Engineer: The target is an acylphosphatase from Bacteroidota: MRKSFNIIVAGKVQGVWFRSSTLRKASDLTIVGWVRNCENGNVEIHAEGEEMDLELFVEWCKVGPELARVDDITVSEAKEVRCDDFLIANKSIG

The starting antibody Fv is: VH: QVQLQESGPGLVKPSETLSLTCTVSGGFKLSDRWSWVRQPPGKGLEWIGYIWFRFFKRYNPSLKSRLTISVDMSKSQFSLTLSSATAADTAVYYCARGELINRGYAYAYWGQGTLVTVSS VL: DIVMTQSPLSLPVTPGEPASISCRSSQSVVYQHGYTRLAWYLQKPGQSPQLLIYLASNRASGVPDRFSGSGSGTDFTLKISRVEAEDVGVYYCMQNTLRQDTFGQGTRLEIK

Where do they meet?

Analyst: Mainly along a target helix carrying Glu55, Val58, Glu59, Lys62 and Val63. The aromatic heavy CDR-H2 loop reaches across to target strand residues Phe5, Ile73 and Val75, while CDR-H3 approaches the loop after the helix. Numbering is sequential along each chain, not a standard antibody scheme. All structures and outcomes here are computed, and none has been checked by experiment.

Engineer: What does heavy arginine 33 to isoleucine do, in CDR-H1?

Analyst: The mutant ranks far lower. Heavy Arg33 forms salt bridges with target Glu55 and Glu59, whereas the mutant has no reliable docking position. A branched, nonpolar side chain probably sits poorly beside those acids.

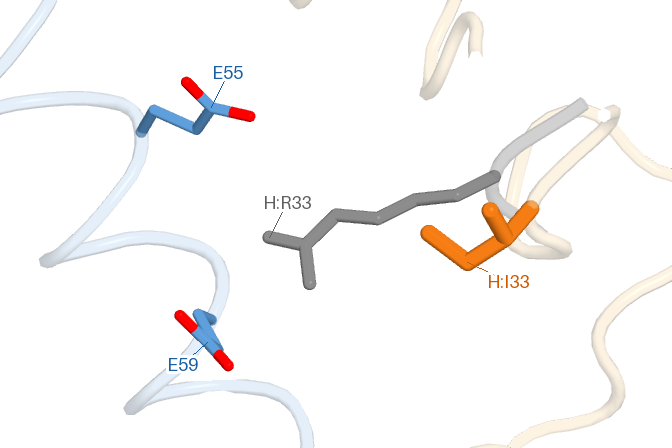
Heavy arginine 33 to isoleucine near target Glu55 and Glu59, with the old side chain gray, the new one orange and target residues blue. Throughout, dashed lines are the polar contacts of just the one model drawn; the text counts only contacts that most of the models share.

Engineer: And light glutamine 32 to glutamate, in CDR-L1?

Analyst: That is predicted to be helpful, and it becomes the reference. A hydrogen bond to target Lys25 turns into a salt bridge. Glutamate has nearly the same shape as glutamine, so the added charge likely explains the gain.

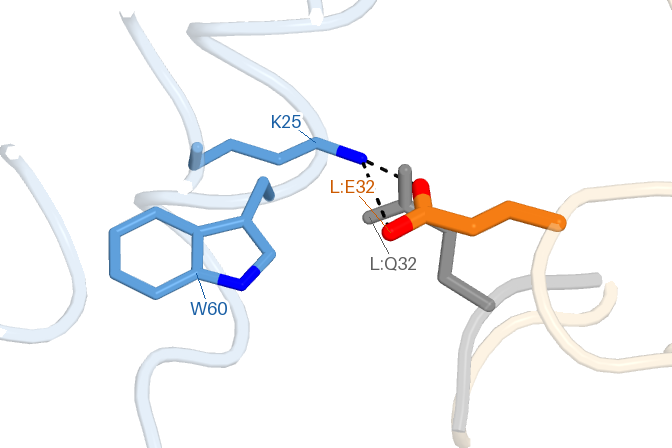
Light glutamine 32 to glutamate, with target Lys25 and Trp60.

Engineer: What about heavy phenylalanine 55 to lysine with heavy arginine 103 to phenylalanine?

Analyst: By the model, this mutant is much less likely to bind. In the reference, heavy Phe55 lies against target Phe5, Val75, Ser76 and Glu77, and heavy Arg103 rests on Val63 and hydrogen-bonds to the Gly64 backbone. The mutant cannot be placed with confidence, and either substitution could be responsible.

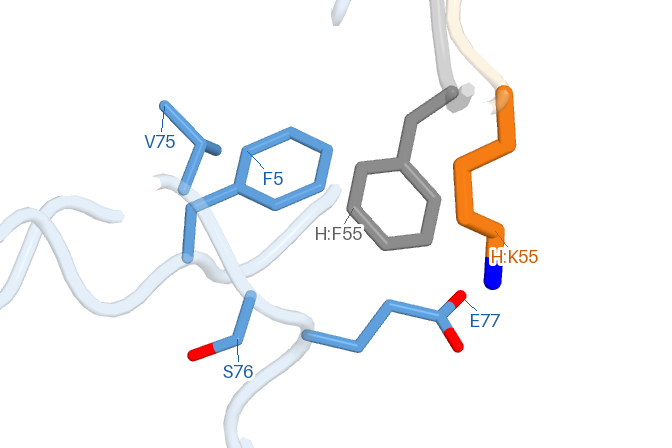
Heavy phenylalanine 55 to lysine, laid onto the earlier pose, with target Phe5, Val75, Ser76 and Glu77.

Engineer: Suppose we pair heavy arginine 33 to histidine with heavy leucine 100 to phenylalanine, in CDR-H3?

Analyst: The pair ranks higher, and both carry forward. Heavy His33 has no stable target contact, so the salt bridges at that position are dispensable here. Heavy Phe100 leans on target Lys62, where leucine also reached Glu59 and Val63. Heavy Trp52 replaces heavy Tyr50 in hydrogen-bonding to Glu55, and heavy Arg103 now bonds to the backbone of Glu66 and Ala68. That rearrangement may help, but neither substitution can be credited alone.

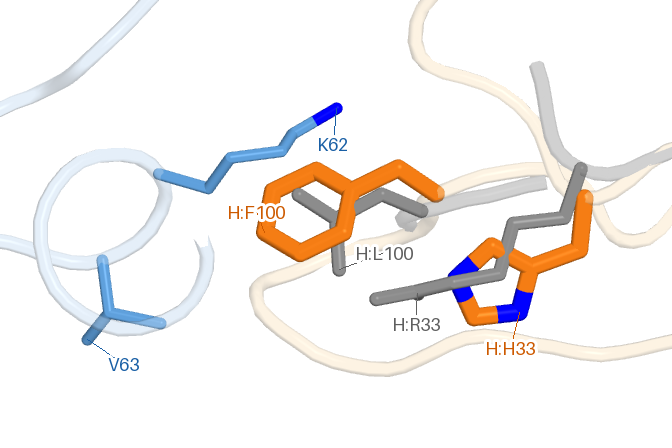
Heavy leucine 100 to phenylalanine and heavy arginine 33 to histidine, with the old binder laid onto the new pose near target Lys62 and Val63.

Engineer: How about heavy serine 31 to proline, light arginine 37 to lysine and light threonine 97 to alanine?

Analyst: Together they are predicted to be very harmful. Heavy Pro31 gains packing against target Ile73 and a hydrogen bond from its backbone to Lys62. Light Lys37 keeps the Glu59 salt bridge, and light position 97 stays out of contact. However, heavy Arg103 loses its hold on Val63 and the Glu66 backbone, which may matter more.

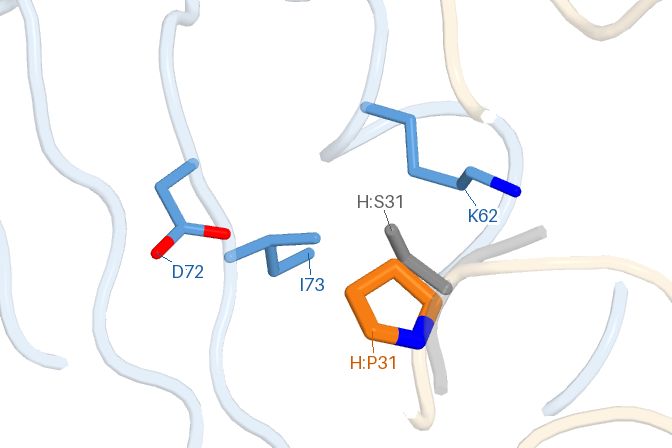
Heavy serine 31 to proline, with target Lys62, Asp72 and Ile73.

Engineer: Take heavy arginine 103 to lysine by itself.

Analyst: It is predicted to be harmless, ranking about level, so the reference stays. Lysine still lies against target Val63 and bonds to the backbone of Val63 and Ala68, instead of Glu66 and Ala68. Either long, positive side chain can donate hydrogen bonds to backbone carbonyls.

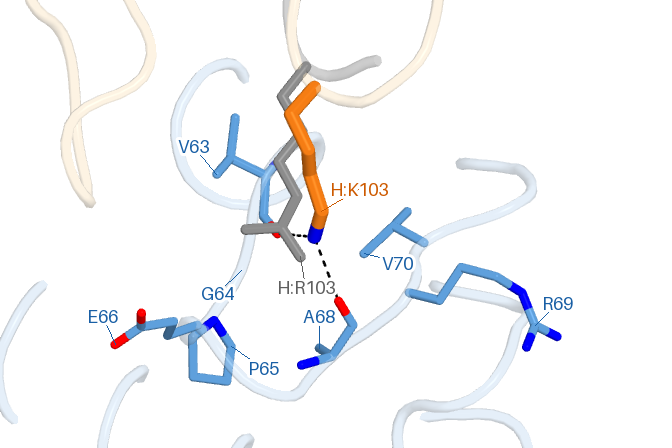
Heavy arginine 103 to lysine, with target Val63, Glu66, Ala68 and neighboring loop residues.

Engineer: And heavy arginine 103 to glutamate?

Analyst: That ranks far lower. Glutamate only grazes target Val63, the backbone hydrogen bonds vanish, and heavy Trp52 loses its bond to Glu55. A carboxylate cannot donate to carbonyls, which suggests this loop wants a positive donor.

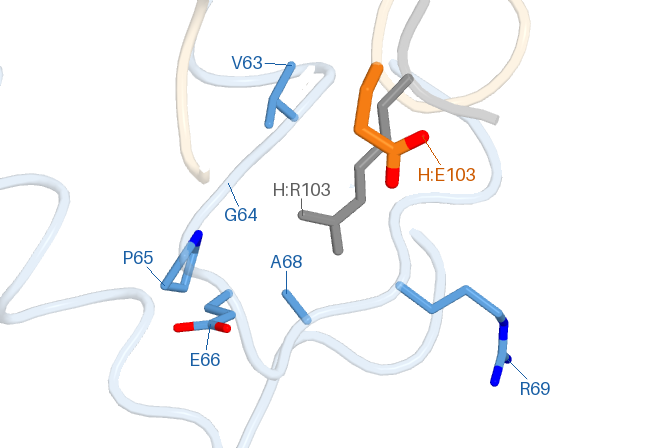
Heavy arginine 103 to glutamate, with target Val63, Glu66, Ala68 and adjacent residues.

Engineer: What happens with heavy serine 31 to asparagine, heavy tryptophan 52 to tyrosine and heavy arginine 103 to serine?

Analyst: Binding becomes much less likely, by the model. Heavy Asn31 adds hydrogen bonds to target Asp72 and the Ile73 backbone. But heavy Tyr52, while still bonding to Glu55, loses tryptophan's packing across Glu55, Val58, Glu59 and Lys62. Heavy Ser103 keeps Val63 but no backbone bonds. The smaller side chains plausibly cost more than asparagine adds.

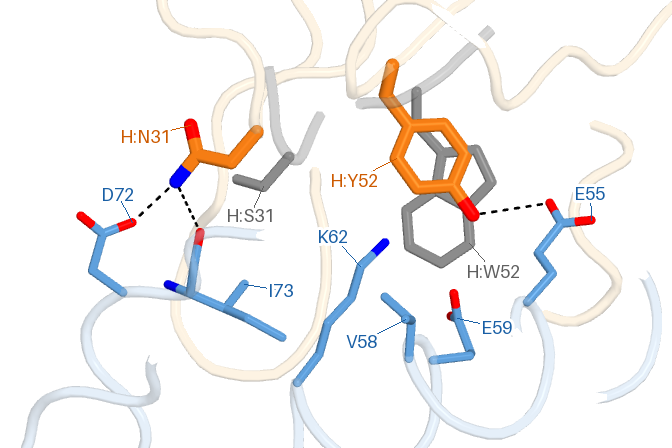
Heavy tryptophan 52 to tyrosine and heavy serine 31 to asparagine, with target Glu55, Val58, Glu59, Lys62, Asp72 and Ile73.

Engineer: What about heavy arginine 58 to tyrosine, in CDR-H2?

Analyst: The prediction is that it is strongly harmful. Tyrosine packs against target Glu55 and hydrogen-bonds to it, but arginine's salt bridges to Glu55 and Glu59 are gone. Despite a new bridge from heavy Lys29 to Asp72, the acidic helix seems to need the charge here.

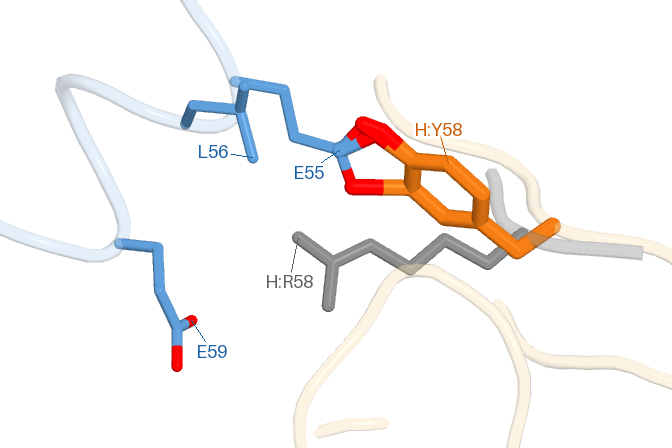
Heavy arginine 58 to tyrosine, with target Glu55, Leu56 and Glu59.

Engineer: Consider heavy phenylalanine 56 to glutamine with heavy tyrosine 105 to glutamate.

Analyst: The mutant ranks much lower, and its docking is uncertain. Heavy Phe56 normally covers target Phe5, Glu55 and Val58, a largely nonpolar patch that glutamine may fill poorly. Heavy Tyr105 has no lasting contact, but glutamate adds negative charge against an acidic target, so either could contribute.

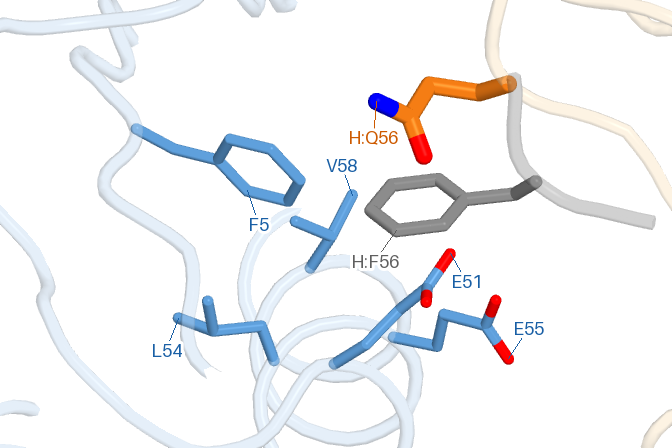
Heavy phenylalanine 56 to glutamine, with target Phe5, Glu51, Leu54, Glu55 and Val58.

Engineer: And heavy tyrosine 105 to valine with light arginine 99 to proline, in CDR-L3?

Analyst: This pair is predicted to be very harmful. Heavy Val105 picks up target Lys62, while light Pro99 loses arginine's faint contact with Met52, Glu55 and Leu56. The antibody shifts, drawing heavy Trp52 and Phe53 toward Phe5 and off Glu59 and Val58, respectively. Residues with little direct contact may still support the loops.

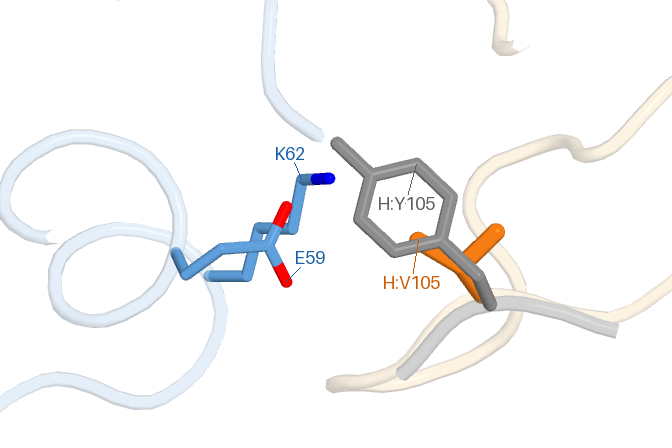
Heavy tyrosine 105 to valine, with the old binder laid onto the new pose near target Glu59 and Lys62.

Engineer: How do heavy serine 31 to glycine, heavy phenylalanine 55 to leucine and light glutamate 32 to leucine fare?

Analyst: They rank far below the reference. The heavy Gly31 backbone bonds to target Lys62, and heavy Leu55 keeps Phe5 but trades Val75 for Glu77. Light Leu32 packs against Trp60 and Val63 but forfeits the Lys25 salt bridge. That loss is a reasonable suspect given glutamate's earlier benefit, though it is not isolated.

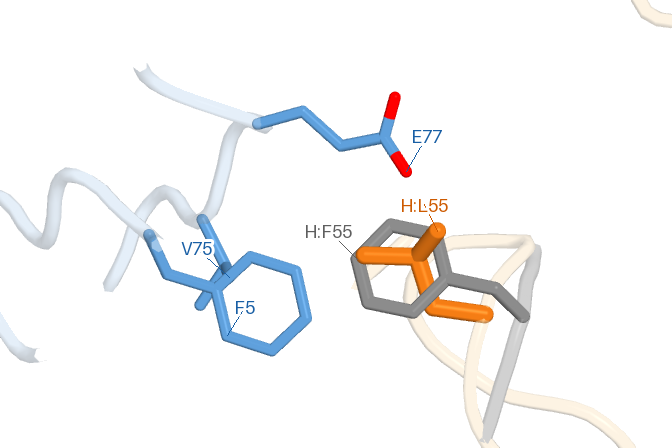
Heavy phenylalanine 55 to leucine, with target Phe5, Val75 and Glu77.

Engineer: What does heavy phenylalanine 56 to arginine do alone?

Analyst: It makes binding far less likely, by the model, and no dependable complex emerges. Although target Glu55 is close, a charge apparently cannot replace the ring's packing against Phe5 and Val58. The glutamine mutant fits that reading.

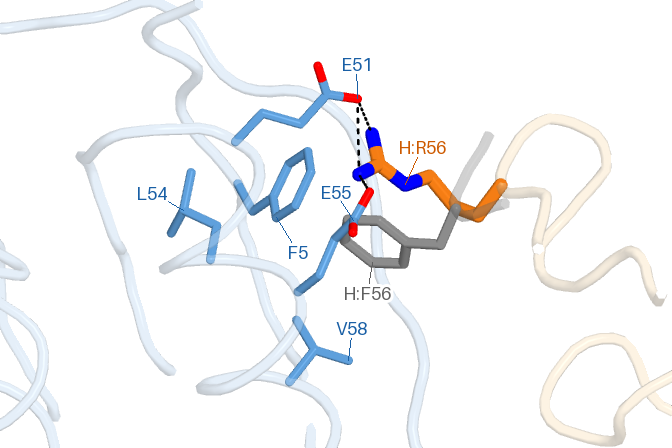
Heavy phenylalanine 56 to arginine, with target Phe5, Glu51, Leu54, Glu55 and Val58.

Engineer: Take heavy arginine 58 to serine, heavy phenylalanine 100 to leucine and light arginine 37 to lysine.

Analyst: The combination ranks much lower. Heavy Ser58 just brushes target Glu55, heavy Leu100 only skims Lys62 and Val70, and light Lys37 retains the Glu59 salt bridge. Losing the charge at heavy 58 echoes the tyrosine mutant, but the other substitutions may share the blame.

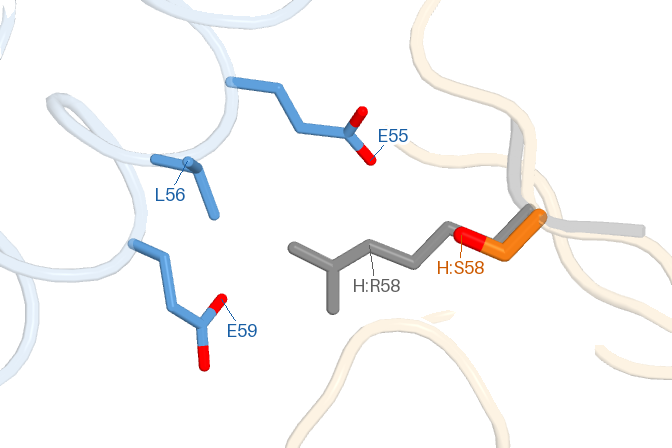
Heavy arginine 58 to serine, with target Glu55, Leu56 and Glu59.

Engineer: What about heavy lysine 57 to histidine, light glutamate 32 to asparagine and light arginine 99 to lysine?

Analyst: They are predicted to be severely harmful, leaving the binding position unresolved. Heavy Lys57 and light Arg99 have only marginal contacts in the reference. Light Glu32 pairs with target Lys25 and rests on Trp60, so a shorter, neutral asparagine is a plausible but unproven cause.

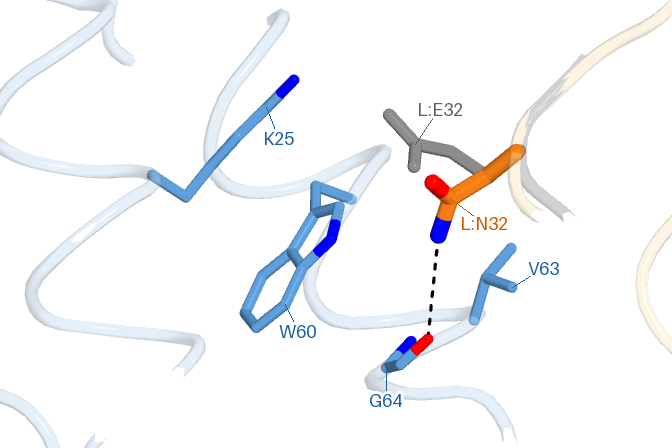
Light glutamate 32 to asparagine, with target Lys25, Trp60, Val63 and Gly64.

Engineer: And heavy histidine 33 to lysine, heavy arginine 103 to lysine and light tyrosine 35 to leucine?

Analyst: This mutant ranks higher and becomes the reference. Heavy Lys33 restores a salt bridge to target Glu59. Heavy Lys103 keeps Val63 and bonds to the backbone of Pro65, Glu66 and Ala68, while light Leu35 grazes Val63, where tyrosine had no stable contact. Heavy Tyr50 takes back the Glu55 hydrogen bond from heavy Trp52. Since lysine at heavy 103 was neutral alone, the gain may come from the others or from the combination.

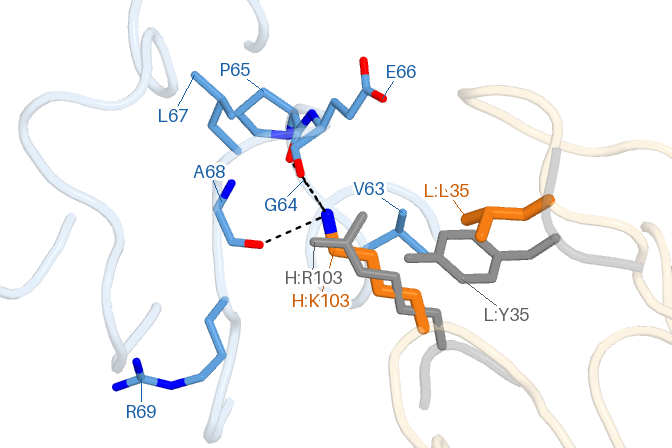
Heavy arginine 103 to lysine and light tyrosine 35 to leucine, with the target stretch from Val63 to Arg69.

Engineer: Which design is best overall?

Analyst: That last one, which ranks far higher than the start and has a confidently predicted interface. It carries heavy Lys33, Phe100 and Lys103, and light Glu32 and Leu35: VH: QVQLQESGPGLVKPSETLSLTCTVSGGFKLSDKWSWVRQPPGKGLEWIGYIWFRFFKRYNPSLKSRLTISVDMSKSQFSLTLSSATAADTAVYYCARGEFINKGYAYAYWGQGTLVTVSS VL: DIVMTQSPLSLPVTPGEPASISCRSSQSVVYEHGLTRLAWYLQKPGQSPQLLIYLASNRASGVPDRFSGSGSGTDFTLKISRVEAEDVGVYYCMQNTLRQDTFGQGTRLEIK

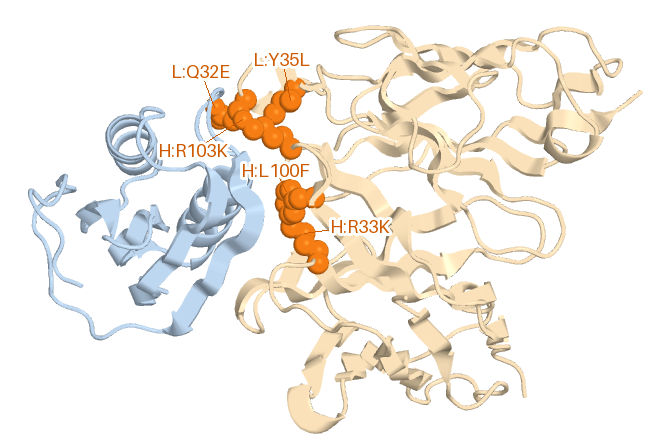
The final complex, with the target pale blue, the binder pale orange and side chains that differ from the start as orange spheres.

Engineer: So what does this target want from a binder?

Analyst: The predictions favor positive charge facing target Glu55 and Glu59, especially heavy Arg58, supported by light Arg37 and heavy Lys33, although histidine is tolerated at heavy 33. They favor an acid at light 32 for target Lys25, and lysine or arginine at heavy 103 for the backbone following Val63. Aromatic heavy Trp52, Phe53, Phe55 and Phe56 cover the surface around target Val58 and Phe5, with heavy Phe100 against Lys62.

They argue against isoleucine at heavy 33, a polar or charged residue at heavy 56, a neutral one at heavy 58 and an acid at heavy 103. Extra contacts at the rim, as at heavy 31, do not rescue mutants that lose these central ones.